# Reading a nanobody interface on a phage tail protein

The surface this nanobody covers is a patch of strands and loops on a phage tail protein from Rhodospirillales, where acidic, polar and hydrophobic side chains lie close together. Every structure and every effect on binding described here is computed, and none has been measured.

Target sequence: MAKPIGGTCYFKVDGVQLELASDDVTIDIQATEKKGVVAGYYTESDCIPSIEGEFVVPRSFPMQKILRMDNGTITVELKSGLTASLSGAYLADRAPVEGGKGTIKMKFEGTRGEWL

Starting nanobody: QVQLQESGGGLVMTGGSLRLSCAVSGRTGNIPQTAWFRQAPGKEREFVSGMNWLDDTTYSADSVKDRFTISRDKTKNTVYLQMNSLKPEDTAVYYCAATYKFVLRFDKLGSLVDYWGQGTQVTVSS

Modelled complex:
Amino acid sequence: MAKPIGGTCYFKVDGVQLELASDDVTIDIQATEKKGVVAGYYTESDCIPSIEGEFVVPRSFPMQKILRMDNGTITVELKSGLTASLSGAYLADRAPVEGGKGTIKMKFEGTRGEWL
Amino acid sequence: QVQLQESGGGLVMTGGSLRLSCAVSGRTGNIPQTAWFRQAPGKEREFVSGMNWLDDTTYSADSVKDRFTISRDKTKNTVYLQMNSLKPEDTAVYYCAATYKFVLRFDKLGSLVDYWGQGTQVTVSS
């Protein structure tokens, strides 16, 4: 069984660091492949840039701020220092908070993804 | 529209070495991860080794981490798997895989692969 790449990463929503419940983070900000559709123009694929993770939900968790966010900035800094950025970010989907674990899975989508 | 073509498989004796190559062609910009998987007869496909193209971080399954090394030629979009100290249990079809998604856990990469190669056979004889 393959081991995860492990290690800490820093997941921030509008500068507020969230506590990850696991290393189960998916960064899909390079999902588009540019295709030419007419001379001088191209379209990207239909995939919306996204970042998904599972988070610990303590009392101080900024749930209402996240739910209301419609043009936020998500950053994920990997152990290596490499950082993903998602701008124009909003919460696209979430699981119910699991009462036995105190965690929530959330998917953020945005208008532009970039590796810094 | 990414194509993956493996080469370098073959028959080798226990203790020997092979180097697999995976040529990545087509519209290859922005592919952040590639990996090698293998499938032995009667078994499920399993992760072998993976590489993040953005910072060259690599990861390998515990069963091979001291013997197999993934690398790439940055100028040719070619990924390599150097396999040393080969054992009969390494006998399998080896597949190159690529994805536009970046995951921190390579054990989940298989369900997220966008492109698979056709595979190359590696046979390790006693």

Residues are numbered sequentially along each chain, without an antibody numbering scheme. Replacements are always in the binder, and each trial is compared with the current lead, the best design so far. The first lead is the starting nanobody, which has no reliable modelled placement on the target.

## The CDR3 loop

Trial 1. What does L104Q do, exchanging a hydrophobic CDR3 side chain for a polar amide?

Prediction: it is expected to hurt. Neither design settles reliably on the target, so no contacts can explain the difference.

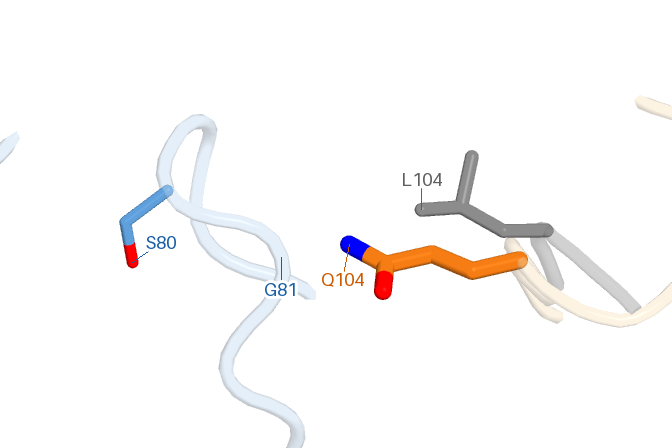
L104Q near target S80 and G81, with the old binder laid onto the new pose; in close-ups the old side chain is gray, the new one orange and target residues blue. Each close-up shows one of several predicted models, with close polar atoms joined by dashes; the description keeps to bonds found in a majority of the models.

Trial 2. What about a positive charge there, with L104K?

Prediction: binding is reduced. The placement remains uncertain, and the two results only hint that this position prefers a hydrophobic side chain.

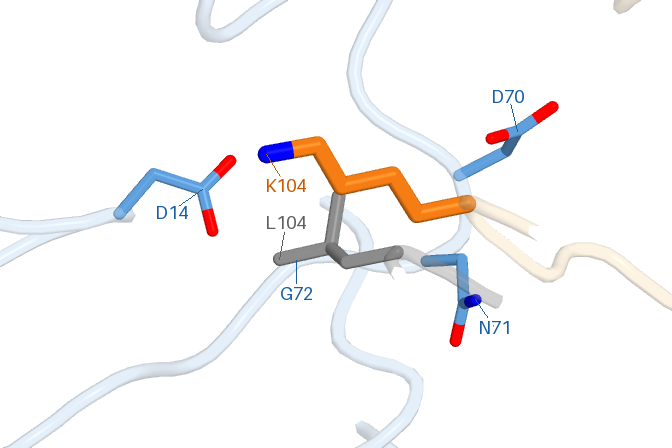
L104K near target D14, D70, N71 and G72, with the old binder laid onto the new pose.

Trial 3. How does Y100K/L104I fare, swapping a ring for a charge and leucine for its isomer?

Prediction: the pair is deleterious. Again there is no trustworthy pose, and neither replacement can be singled out.

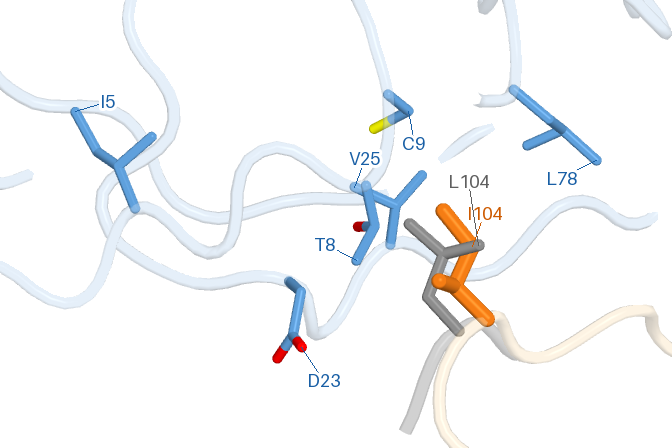
L104I with target C9, D23, V25 and L78 among the residues drawn.

Trial 4. What follows from Y100F, which removes only a hydroxyl group?

Prediction: binding is greatly improved, and this design becomes the current lead. A well-defined pose appears, with F100 making a backbone hydrogen bond to target Q30. Binder F102 and L104 pair their backbones with target I27 and V25, much like neighbouring strands in a sheet. The hydroxyl may have been awkward to accommodate, but there is no reliable earlier pose to confirm that.

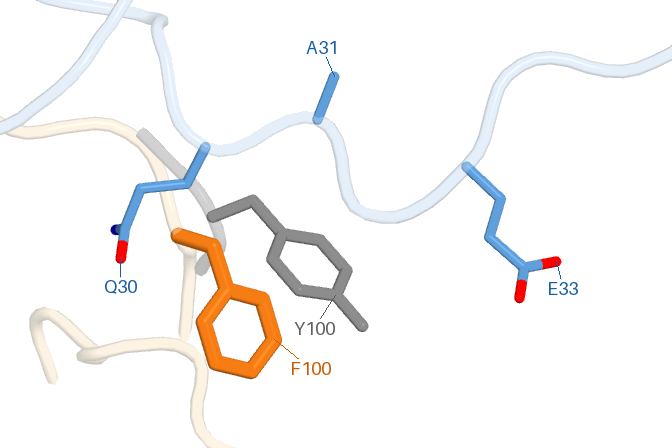
Y100F beside target Q30, A31 and E33.

## CDR1 and CDR3 around target I27 and Q30

Trial 5. What happens with N30S/F100L, which shrinks a side chain in both CDR1 and CDR3?

Prediction: the combination is expected to hurt. Binder N30 rested against target Q30, which S30 only grazes. L100 loses the hydrogen bond and merely brushes target D28 and Q30. The pose moves, and binder I31 also loses its backbone hydrogen bond to Q30, suggesting a general loosening around that glutamine.

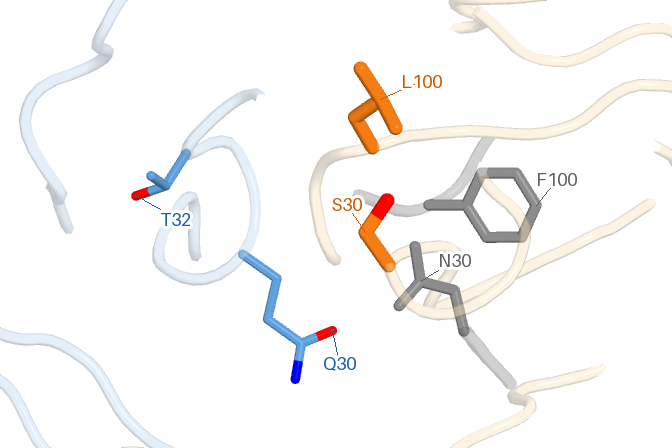
N30S/F100L beside target Q30 and T32.

Trial 6. What is the effect of F102L/K108M, both in CDR3?

Prediction: binding is sharply reduced, and the pose becomes uncertain. F102 lay against target I27, L78 and W115, while K108 formed a salt bridge with target D24. Leucine may fill the hydrophobic patch less well, and methionine cannot pair charges, so either could be responsible.

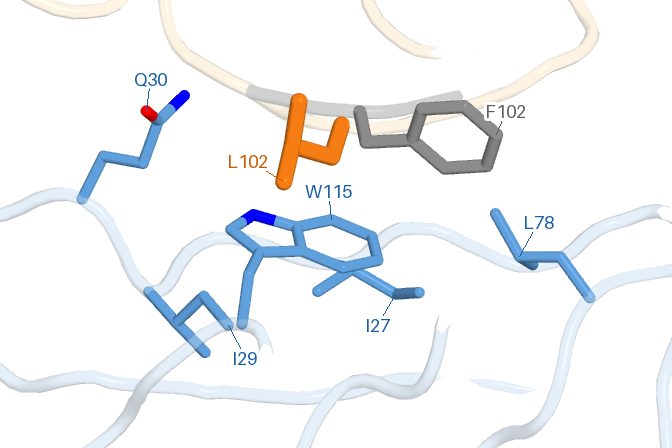
F102L near target I27, L78 and W115, with the variant laid onto the earlier design's pose.

Trial 7. How does the current lead respond to N30S/L104Q?

Prediction: the pair is strongly deleterious. No dependable pose remains. Besides N30's contact with target Q30, the lead had L104 nestled against target D23 and V25. A polar amide plausibly suits the valine poorly, though this trial does not separate the replacements.

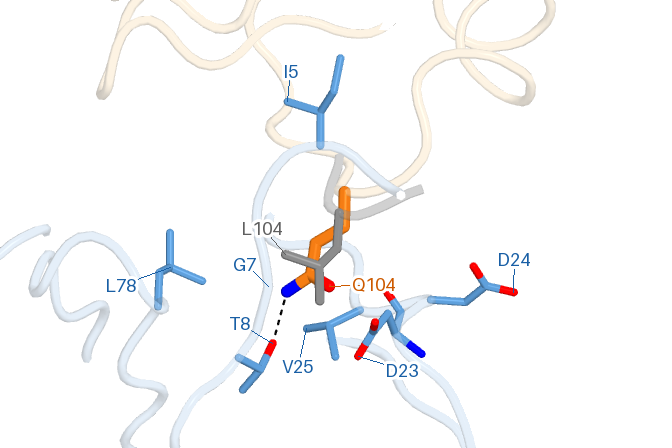
L104Q with target D23, D24, V25 and L78 among the residues drawn.

Trial 8. What comes of N30H/K108R, which adds a ring in CDR1 and keeps the charge in CDR3?

Prediction: it is expected to hurt badly. The contacts of binder N30 with target Q30 and binder K108 with target D24 give way to an uncertain placement. Both new side chains are bulkier, so shape may matter even when charge is preserved.

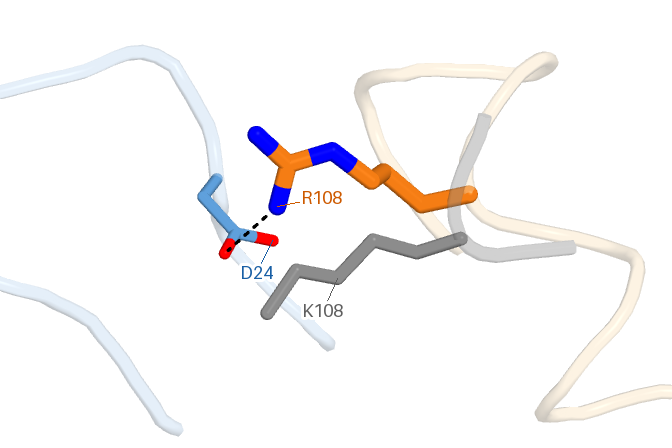
K108R beside target D24.

Trial 9. What does P32V/F102M do, replacing a CDR1 proline and a CDR3 ring?

Prediction: binding is improved, and both replacements enter the current lead. P32 had no lasting contact, whereas V32 leans on target Q30. M102 keeps phenylalanine's backbone bond to target I27 and its contacts with I27, L78 and W115.

Elsewhere, binder I31 and F100 lose their backbone hydrogen bonds to Q30 while N30 gains one, and L104 trades target D23 for L78. Valine's new contact is a tempting explanation, but it is not tested alone.

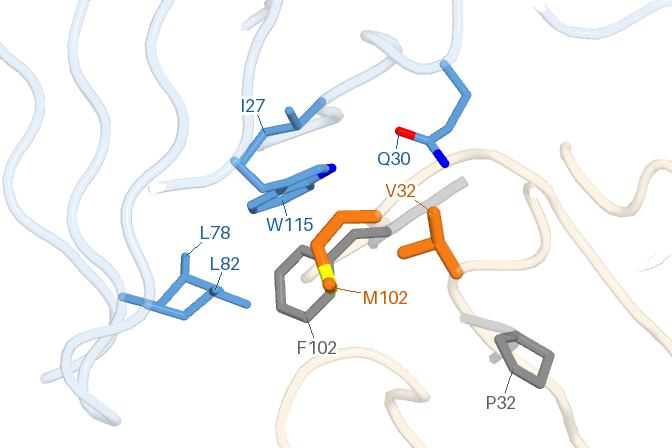
P32V/F102M with target I27, Q30, L78, L82 and W115.

Trial 10. Does R27Y, from a charge to a ring in CDR1, make a difference?

Prediction: it is essentially neutral, and the lead keeps arginine. Binder R27 only skimmed target E33 and V37, and tyrosine finds no steady partner, so little seems to be at stake in this pose.

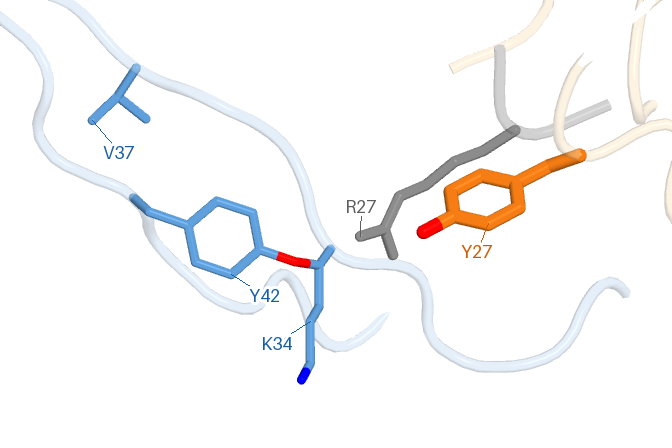
R27Y near target K34, V37 and Y42.

## CDR2 and CDR3 around target L78 and L82

Trial 11. How does L54I/L104P turn out?

Prediction: it is highly deleterious, leaving no clear placement. In CDR2, L54 sat against target L82 and W115, and isoleucine branches differently. L104 touched target V25 and L78 and shared a backbone hydrogen bond with V25. Proline lacks an amide hydrogen and constrains the chain, which could disrupt that pairing.

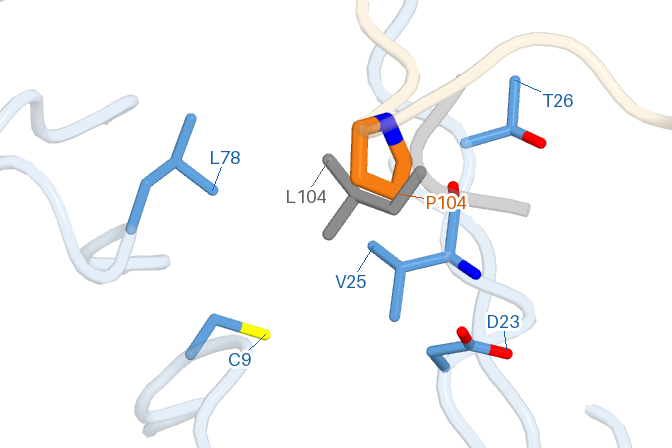
L104P near target D23, V25, T26 and L78, with the variant laid onto the earlier design's pose.

Trial 12. And N52T/L104S, which puts small hydroxyl side chains in both loops?

Prediction: binding is greatly reduced, with no reliable pose. Binder N52 had only slight contact with target L78 and L82. Losing leucine's hydrophobic bulk against V25 and L78 therefore seems the likelier cause, although threonine may contribute.

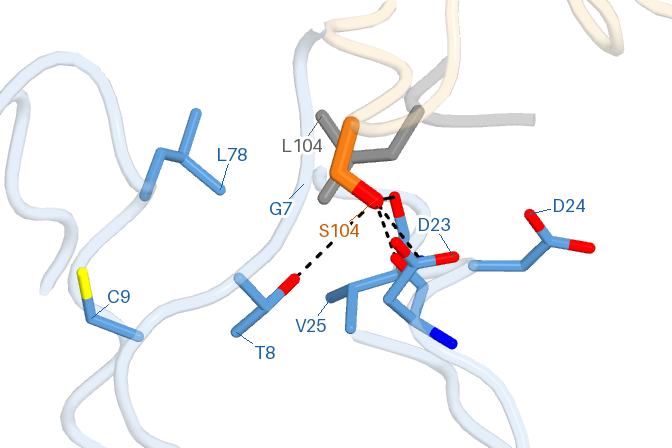
L104S with target D23, D24, V25 and L78 among the residues drawn.

## CDR3 at target D23 and D24, and neighbouring sites

Trial 13. What does R105N do, removing a positive charge from CDR3?

Prediction: it is expected to help, and N105 joins the current lead. Arginine touched target D23 and D24 and made a salt bridge with D23. Asparagine stays against D23, and the two backbones now share a hydrogen bond. The shorter side chain may let the loop fit more closely, outweighing an exposed charge pair.

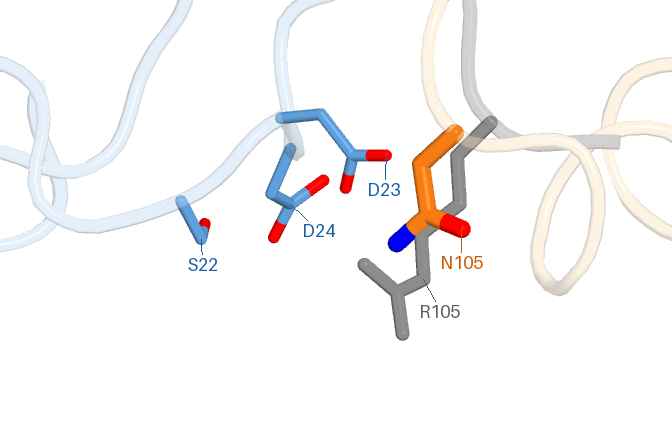
R105N beside target S22, D23 and D24.

Trial 14. What happens when D107Y/K108Y turns two charged residues aromatic?

Prediction: binding is reduced. Position 107 has no steady target contact either way. Y108 still touches target D24 but cannot form lysine's salt bridge. That loss probably outweighs both the relief of repulsion from target K105 and a new hydrogen bond between binder N105 and target D23.

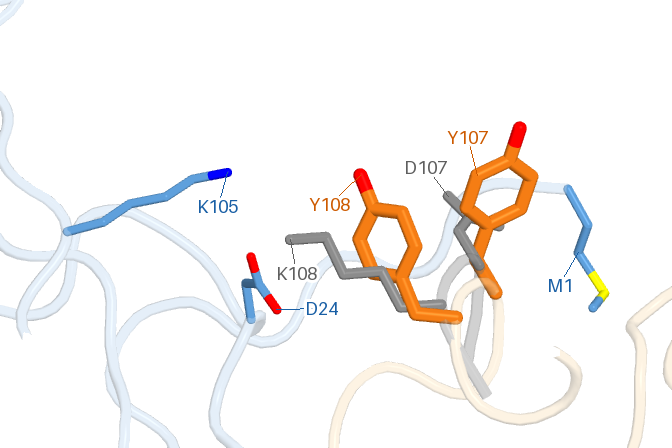
D107Y/K108Y near target M1, D24 and K105.

Trial 15. How does N30S/M102F compare, with serine in CDR1 and the ring back at 102?

Prediction: binding is about unchanged, so neither replacement is carried forward. S30 keeps the backbone hydrogen bond to target Q30 but loses the snug contact, and F102 has the same partners as methionine. Binder L104 moves from target L78 to D23, and binder N105 gains a hydrogen bond to D24. The effects could be small or could cancel.

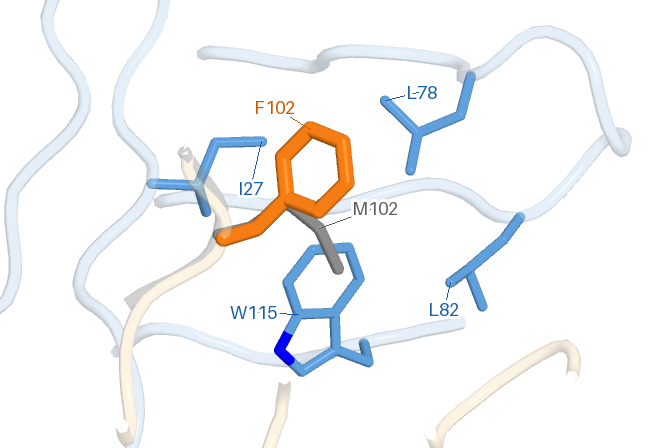
M102F against target I27, L78, L82 and W115.

Trial 16. What if the pairing is M102F/D107Y?

Prediction: it is beneficial, and this becomes the current lead. F102 again keeps methionine's partners, and Y107, like the aspartate before it, has no lasting target contact.

The pose shifts, however. Binder L104 exchanges target L78 for D23, binder N105 swaps its backbone pairing with D23 for another hydrogen bond to that residue, and binder K108 is no longer close to target K105. Removing a negative charge near an acidic loop might help, but the contacts do not establish which replacement matters.

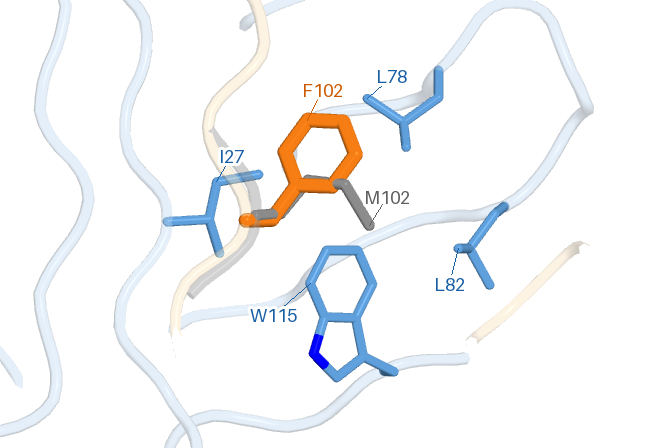
M102F with target I27, L78, L82 and W115.

Trial 17. What results from D55T/N105R, changing CDR2 and restoring the CDR3 arginine?

Prediction: the pair is expected to hurt severely, and the pose becomes unreliable. Binder D55 was hydrogen-bonded to target S80 and lay against S80 and L82, while binder N105 was hydrogen-bonded to target D23. Both polar contacts are altered at once.

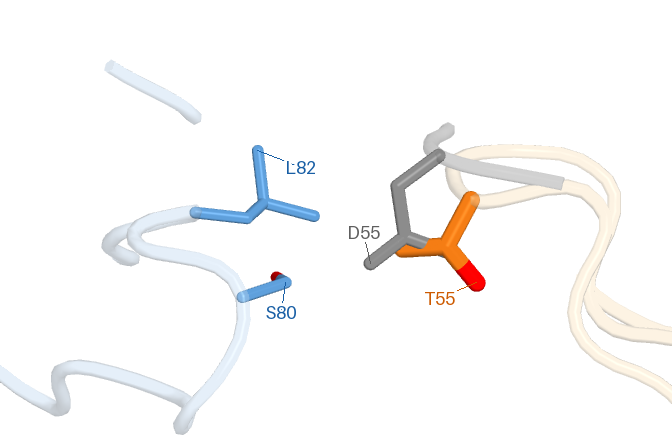
D55T beside target S80 and L82.

Trial 18. What does N105R do by itself?

Prediction: binding is strongly reduced. Arginine still touches target D23, with a salt bridge in place of asparagine's hydrogen bond. As in trial 13, the compact amide is preferred, perhaps for its fit. This replacement could account for trial 17, leaving the effect of D55T unresolved.

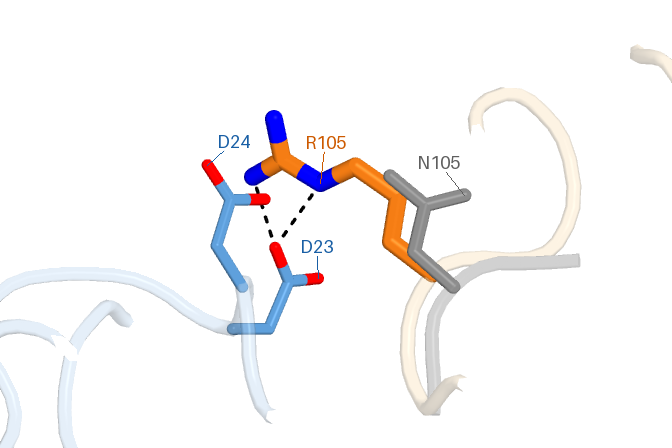
N105R beside target D23 and D24.

## What this target wants from a binder

The best design comes from trial 16 and carries P32V/Y100F/R105N/D107Y relative to the start. Its modelled interface is confident, and its predicted binding is greatly improved.

Final nanobody: QVQLQESGGGLVMTGGSLRLSCAVSGRTGNIVQTAWFRQAPGKEREFVSGMNWLDDTTYSADSVKDRFTISRDKTKNTVYLQMNSLKPEDTAVYYCAATFKFVLNFYKLGSLVDYWGQGTQVTVSS

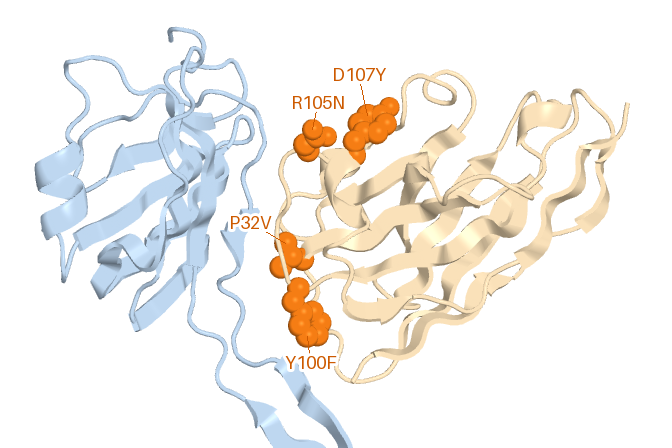
The final complex, with the target pale blue, the binder pale orange and side chains that differ from the start as orange spheres.

The predictions favor a CDR3 that pairs its backbone with target V25 and I27. They support phenylalanine or methionine at binder 102, against target I27, L78 and W115, and leucine at 104, against V25. In CDR2, L54 extends the hydrophobic contact to target L82 and W115, and D55 bonds to S80, though neither is tested alone.

Around target Q30, the favored binder residues are F100, V32 and N30, with the clearest evidence for phenylalanine over tyrosine at 100. At the acidic loop, the predictions prefer asparagine at binder 105 for target D23 and lysine at 108 for D24. Binder Y107 is retained without a steady contact, and binder R27 ends up in a salt bridge with target E44 whose value is untested.

The predictions argue against arginine at 105 and polar residues or proline at 104. They also discourage replacing K108 or putting leucine at 100 or 102, although those changes appear only in pairs. On this surface, backbone pairing and close fit appear to count for more than an extra salt bridge.